The target is the transcriptional modulator of MazE/toxin, MazF, from Leptotrichiaceae.

Target sequence: MIGKIFIALFPYFDIGSRRKGLKERPVLVIGETNDNDCIILPVSTITKKQYFNPEYDIEIDPEKYPKLNLNKLSYIRVHKQAIIYKKALHKEIGDLKVEYGLKYIEVMKKLEGFNKSLLFNNCVF

Starting minibinder: MPSVEELEEMLRDLIRMGRELKEKDNTQKVVHILITLYFIRRALREGADPEKVYRAIQKVAAVLMAEIRKAQ

The two are predicted to dock like this:
Amino acid sequence: MIGKIFIALFPYFDIGSRRKGLKERPVLVIGETNDNDCIILPVSTITKKQYFNPEYDIEIDPEKYPKLNLNKLSYIRVHKQAIIYKKALHKEIGDLKVEYGLKYIEVMKKLEGFNKSLLFNNCVF
Amino acid sequence: MPSVEELEEMLRDLIRMGRELKEKDNTQKVVHILITLYFIRRALREGADPEKVYRAIQKVAAVLMAEIRKAQ
């Protein structure tokens, strides 16, 4: 599953209605944990410039990357790493590592830069 | 220098400690430390140089222990 983009299901709490719900969001899987978890980067649209991080938001233009099946201009958010349950991965929509290997390498290099002091001083990838 | 088996055991113990810390202190820094441990373990299992793996473990362990101490 590493290198694939999935639609993941996220619980959220709507403060206005005081109800829980589920949101569907694309994620890039970059690793696996022991049993039931995976490591992901969010794949998001960014509607306001103030939320854009020029160093760690990597643009994915659906016209340049059509096999990822993204509907809108999206960003892989390298600085927003998360650990989620594998069961939250609902549907595979693309394979960045297989179909766009150079772009996957770009993402992983930015991730390394973000995690520099801990991940890659002495580790081979 | 620890053997590959000993490095696996060290990583298992550190990952357990990182997971326990995340339950108490679910910050981005703690999540990052735990993710780093998983990547080091993957590197070891994919045949990375054990000496380089050991040095990475020592660095991440120091950071993890500092965060555990802060949470006490």

All structures and binding effects described here are model predictions, and none has been measured experimentally.

Round 1 makes the substitution Arg19Ala in the starting binder, the initial template, and computed binding stays about level. Neither arginine nor alanine keeps a steady hold on the target from this site on helix 1, so removing the long, charged side chain has no lasting contact to break. The template is retained.

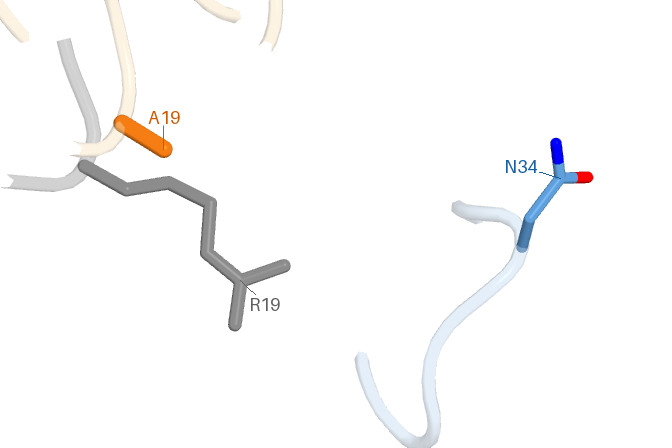
Arg19Ala near target Asn34, with the old side chain in gray, the new one in orange and the target's residues in blue. Each close-up shows one of several predicted models, with close polar atoms joined by dashes; only those that persist from model to model count as bonds in the text.

Round 2, Tyr38Gly + Phe39Arg + Lys59Ser, is disfavored by the calculation and dropped. On the template's helix 2, Tyr38 lies against target Thr33 and Ile39, and Phe39 against target Ile30 and Leu111; Lys59 on helix 3 has no regular partner. The variant cannot be placed on the target with confidence. Removing two rings and bringing a charge to a hydrophobic patch is a likely cause, and glycine may also loosen the helix, but these effects are not separated.

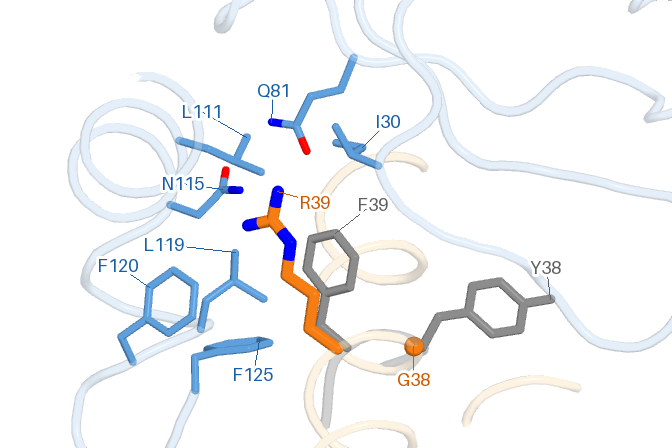
Phe39Arg and Tyr38Gly overlaid on the template's pose, with target residues including Ile30, Leu111 and Asn115.

Round 3 tries Arg55His, with no appreciable change in computed binding. This helix 3 position makes no sustained contact with the target before or after, consistent with its tolerating a shorter, mostly uncharged side chain. The template keeps Arg55.

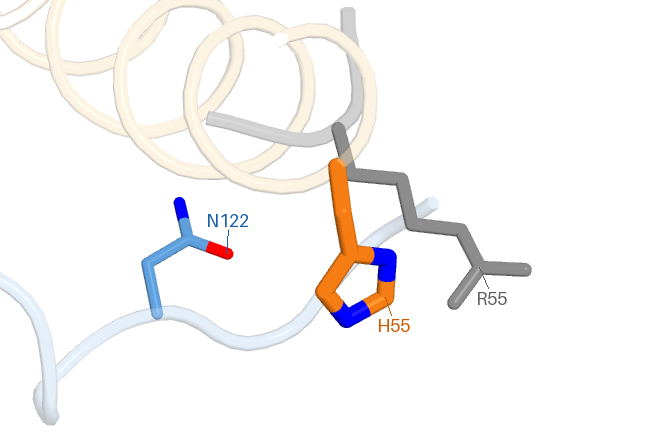
Arg55His, shown with target Asn122.

In round 4, Tyr38Ser + Ile40Leu is expected to be a weaker binder and is set aside. Serine keeps a hydroxyl but lacks the ring that covers target Thr33 and Ile39, and no reliable bound arrangement emerges. Binder Ile40, also on helix 2, does not engage the target in the template, and leucine is a conservative replacement. Loss of the ring is the likelier explanation, though it is not tested alone.

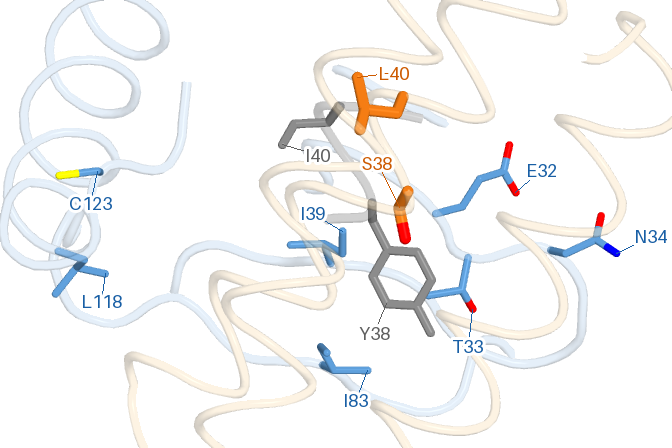
Tyr38Ser and Ile40Leu, with target residues including Thr33, Ile39 and Ile83.

Round 5 combines Ile40Thr + Lys52Glu + Arg55Lys, and the calculation has no real preference between variant and template. Position 40 on helix 2 and positions 52 and 55 on helix 3 lack stable target contacts in both. Elsewhere, binder Arg19 gains a salt bridge to target Asp37, without a net predicted benefit. None of the substitutions is carried forward.

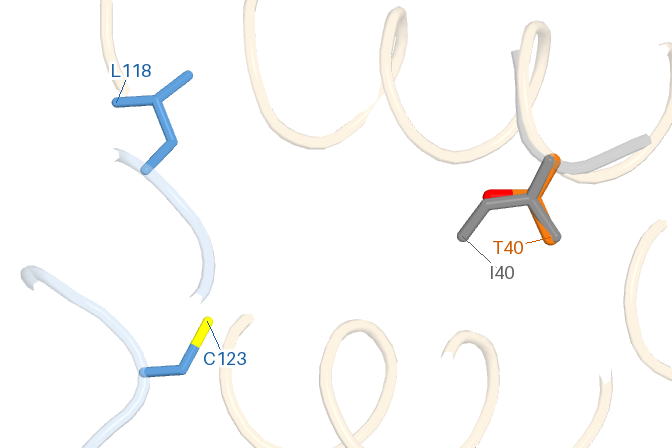
Ile40Thr, shown with target Leu118 and Cys123.

Round 6 introduces Gln28Asn + Thr36Val + Tyr38Gln, and computed binding goes down. All three helix 2 sites touch the target in the template: Gln28 hydrogen-bonds to the backbone of target Gln81, Thr36 rests on target Leu119, and Tyr38 covers target Thr33 and Ile39. The variant's placement is too uncertain to read contacts from. Asparagine's shorter reach may matter, and Tyr38 is once again missing from a disfavored combination. The template stands.

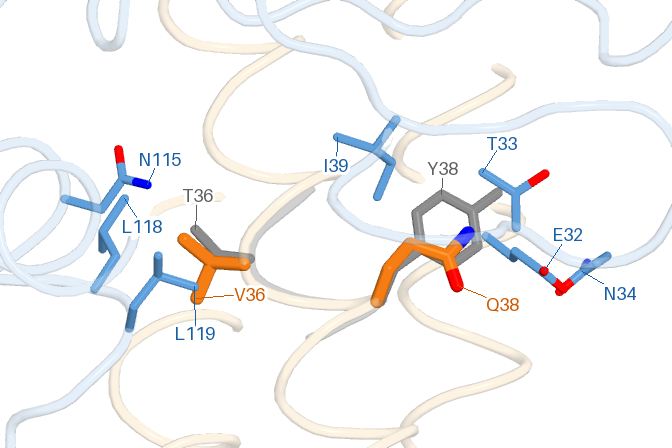
Tyr38Gln and Thr36Val superimposed on the template's pose, near target Thr33, Ile39 and Leu119.

Round 7, Thr36Tyr, is expected to bind about as well as the template and is not adopted. Tyrosine keeps the contact with target Leu119 and extends to Asn115, while binder Phe39 picks up target Ile39. Touching more of the target does not by itself improve the prediction.

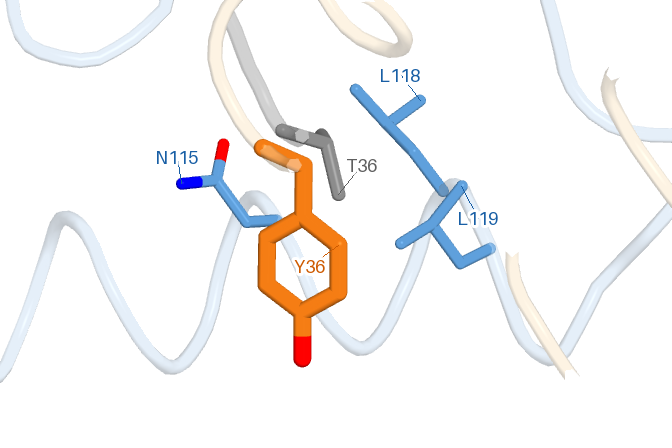
Thr36Tyr beside target Asn115, Leu118 and Leu119.

Round 8 makes Thr36Leu + Gln58Arg, and computed binding goes up sharply. Leu36 sits against target Asn115 and Leu119, where threonine reaches only the latter, and binder Arg41 gains a hydrogen bond to the backbone of target Thr33. Position 58 on helix 3 has no steady partner either way. Leucine plausibly suits the leucine-bearing target helix, and it favors helical structure more than threonine does. Tyrosine reaches the same residues without benefit, so shape may matter, although a contribution from Arg58 cannot be excluded. Both substitutions enter the template.

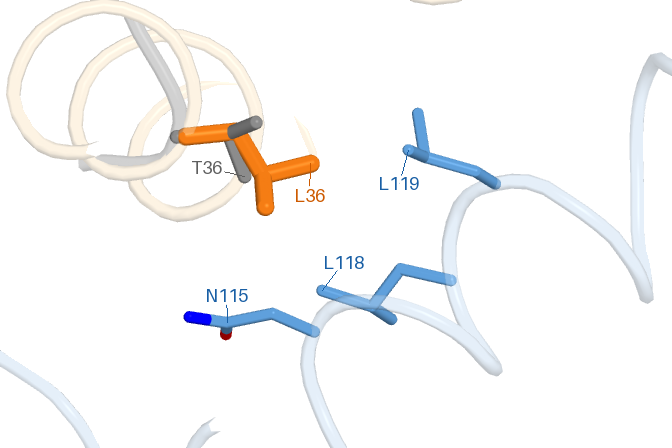
Thr36Leu beside target Asn115, Leu118 and Leu119.

In round 9, Arg42Ala leaves computed binding essentially unchanged. Arg42 on helix 2 donates a hydrogen bond to the backbone of target Ile30, and alanine offers nothing in its place. The bond appears dispensable, perhaps because fixing a flexible side chain and displacing water offset its value. Arg42 stays in the template.

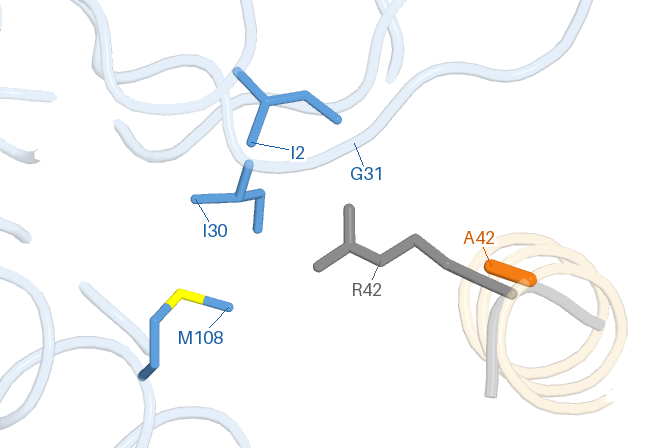
Arg42Ala, with target Ile2, Ile30, Gly31 and Met108.

Round 10, His32Tyr + Val60Trp + Val63Tyr, is strongly disfavored by the calculation and discarded. His32 on helix 2 nestles against target Gln81, Phe114 and Leu118, whereas Tyr32 meets Asn115, Leu118 and Leu119. On helix 3, Trp60 keeps valine's contact with target Leu119, and Tyr63 grazes target Cys123 and Phe125 from a previously unengaged site. The whole binder shifts: Phe39 leaves target Ile30 and Leu111, and Arg41 loses its bond to target Thr33. The combined bulk may push helix 2 out of place, but no single substitution can be blamed.

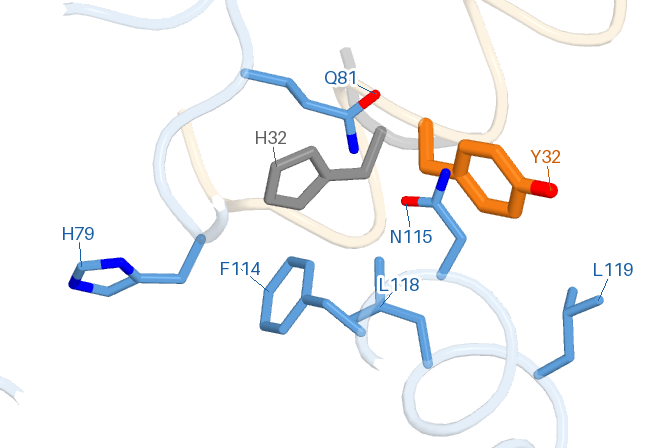
His32Tyr among target residues including Gln81, Phe114, Asn115 and Leu118.

Round 11 tests Val63Met, which is expected to be a stronger binder and becomes the template. Valine makes no consistent target contact, while the longer, flexible methionine just brushes target Leu118 and Leu119. It may extend the hydrophobic edge of the interface, though such light contact explains the gain only in part.

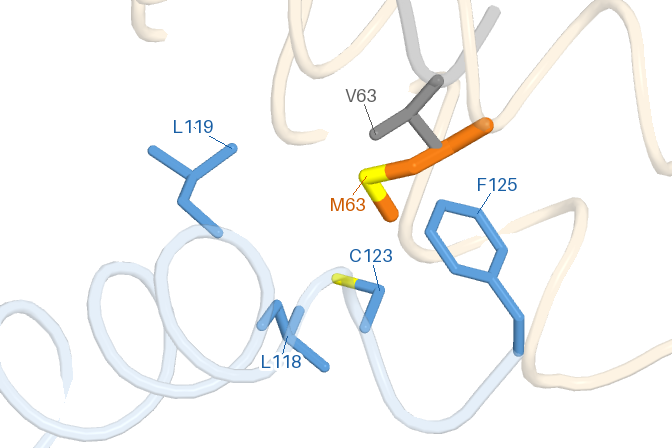
Val63Met, with target Leu118, Leu119, Cys123 and Phe125.

With Arg41Thr + Met63Tyr in round 12, computed binding goes down. Arg41 on helix 2 now only skims target Thr33 and Asn34, and threonine loses even that. Tyr63 replaces methionine's light touch with a hydrogen bond to the backbone of target Leu119 and packing against Asn122 and Phe125. These contacts do not readily account for the decline, and the template is unchanged.

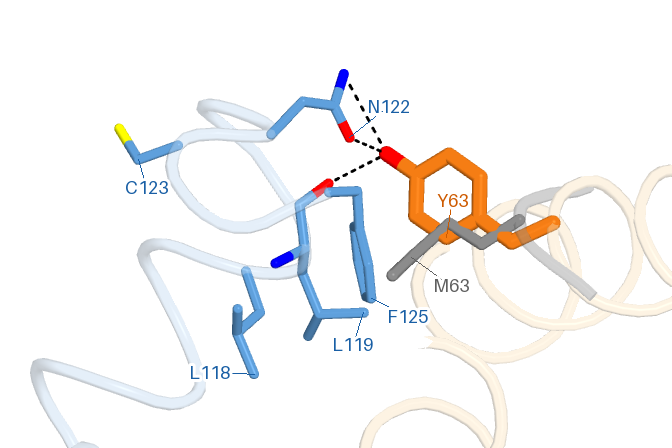
Met63Tyr, with target residues including Leu119, Asn122 and Phe125.

Round 13, Gln28Leu + Arg45Glu, is expected to be a weaker binder and is not kept. Leucine's side chain cannot reproduce glutamine's hydrogen bond to the backbone of target Gln81, and binder His32 also comes away from that residue. Position 45 on helix 2 has no lasting partner with either charge. Loss of the attachment around target Gln81 is a reasonable explanation, although the charge reversal could act at a distance.

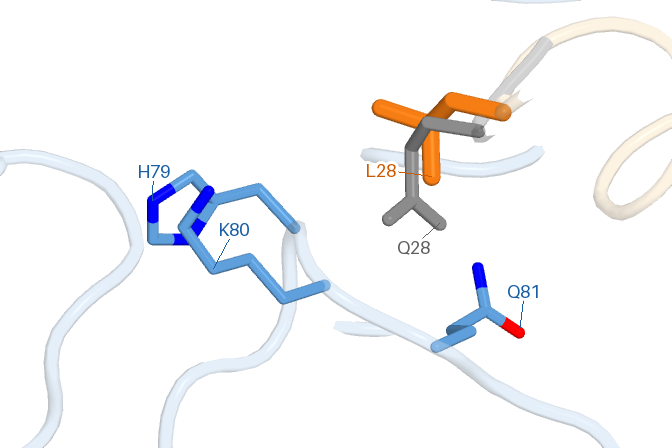
Gln28Leu beside target His79, Lys80 and Gln81.

Round 14 takes Met63Tyr alone, and computed binding holds about steady, so Met63 remains. Tyrosine again bonds to the backbone of target Leu119, and it leans on Leu119 and Asn122. Binder Lys29 gains contact with target Phe125, while His32 loses target Gln81. The decline in round 12 therefore seems to involve Thr41, alone or together with Tyr63.

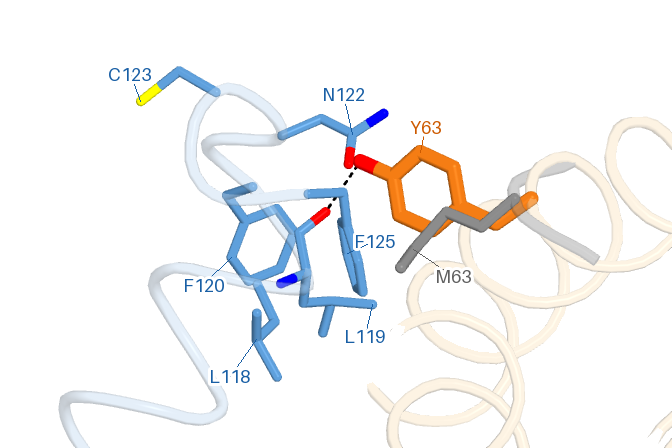
Met63Tyr, with target residues including Leu118, Leu119 and Asn122.

Round 15 brings Gln28Trp + Lys29Leu + Lys59Val, which the calculation neither favors nor disfavors. Trp28 hydrogen-bonds to the target backbone at His79 instead of Gln81 and lies against Phe114 and Leu118, while binder His32 takes over bonding to the Gln81 backbone. Position 29 on helix 2 stays unengaged, and Val59 settles on target Leu119, where lysine only grazes Leu119 and Phe120. Unlike round 13, this variant preserves hydrogen bonding to the target loop, which may be why it is tolerated. The template stays as it is.

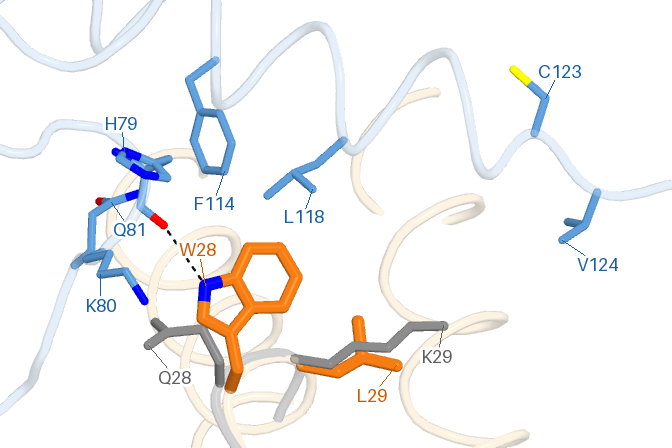
Gln28Trp and Lys29Leu, with target residues including His79, Gln81, Phe114 and Leu118.

Round 16, His32Asn + Ala56Lys + Met65Gln, is expected to be a much stronger binder. The smaller Asn32 gives up histidine's packing on target Phe114, keeps Leu118 and forms a hydrogen bond with Gln81. On helix 3, Lys56 reaches target Leu119, which alanine does not, presumably using the hydrocarbon part of its side chain. Position 65 has no steady contact before or after, and binder Gln28 adds packing against target Lys80. A better polar fit at the loop and more cover for Leu119 could both contribute, but their shares are unknown. All three substitutions join the template.

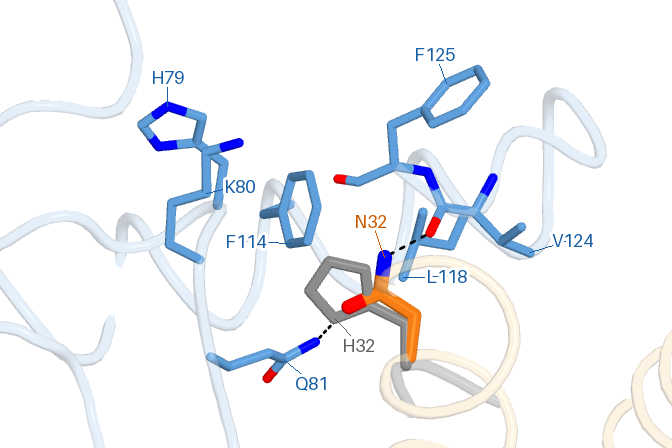
His32Asn among target residues including Lys80, Gln81, Phe114 and Leu118.

Round 17 makes Arg41Ser, and computed binding is about the same. Serine gives up arginine's glancing contact with target Thr33 and Asn34 at no evident cost. Losing arginine is thus an unlikely full explanation for round 12; threonine's branched shape or its pairing with Tyr63 may matter, though the templates differ. Arg41 is retained.

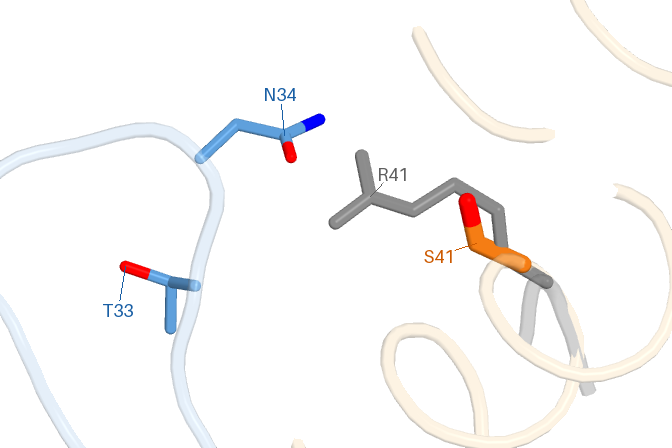
Arg41Ser beside target Thr33 and Asn34.

In round 18, Ile68Arg makes no clear difference to computed binding. Neither side chain engages the target from this site on helix 3, which fits the tolerance for a charge in place of a hydrophobic group. The substitution is not taken up.

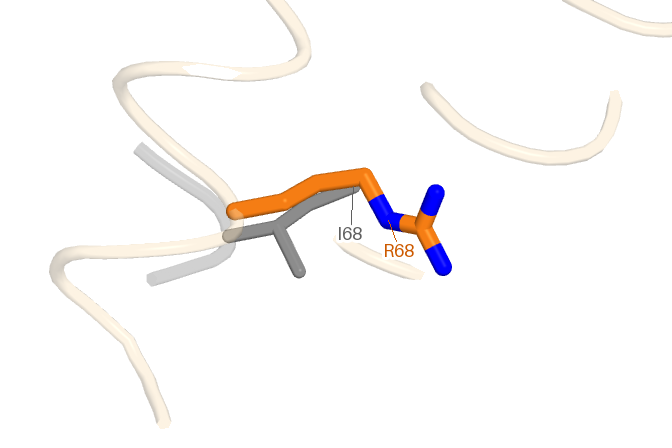
Ile68Arg, with no target residue near enough to be drawn.

The best design overall is the template from round 16, carrying His32Asn + Thr36Leu + Ala56Lys + Gln58Arg + Val63Met + Met65Gln. It is expected to be a much stronger binder than the starting design, and its interface is predicted with confidence.

Final sequence: MPSVEELEEMLRDLIRMGRELKEKDNTQKVVNILILLYFIRRALREGADPEKVYRKIRKVAAMLQAEIRKAQ

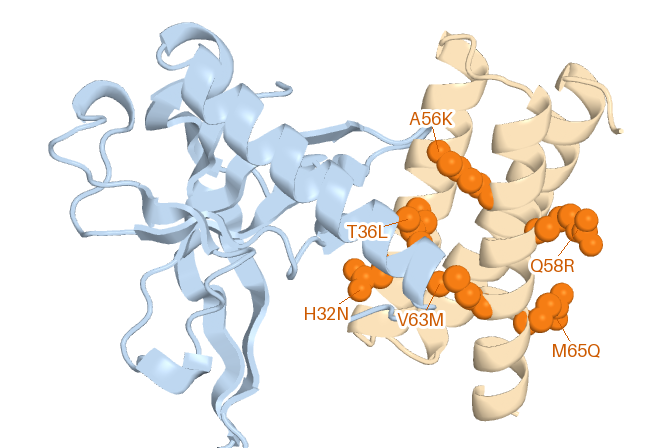
The whole final complex, with the target in pale blue, the binder in pale orange and side chains that differ from the start as orange spheres.

Against this target, the predictions favor a hydrophobic face on binder helix 2. Val31, Leu34 and Ile35 together cover target Ile39, Gln81, Ala82 and Ile83. Binder Tyr38 meets target Thr33, Ile39 and Ile83, and binder Phe39 meets target Ile39, Leu111 and Asn115. Both rings appear worth keeping: every variant lacking Tyr38 is disfavored, as is the one lacking Phe39, though all carry other substitutions.

Around target Asn115, Leu118 and Leu119, the favored designs supply aliphatic packing from Leu36 and Lys56, with a light touch from Met63. Only the Met63 gain is isolated, and tyrosine offers no predicted advantage at position 36 or 63. At the target loop containing Lys80 and Gln81, the predictions favor hydrogen-bonding side chains at binder positions 28 and 32, glutamine and asparagine in the best design. Binder Arg19 forms salt bridges with target Asp35 and Asp37 in the final model, but their value there is untested.

The calculations argue against stripping the rings from helix 2, leaving the target loop without a hydrogen-bond partner, and loading positions 32, 60 and 63 with large aromatics all at once. Single substitutions at positions 41, 42, 55 and 68 change little, so the predictions put the priority on well-fitted hydrophobic side chains along the core of the interface and polar ones facing the loop.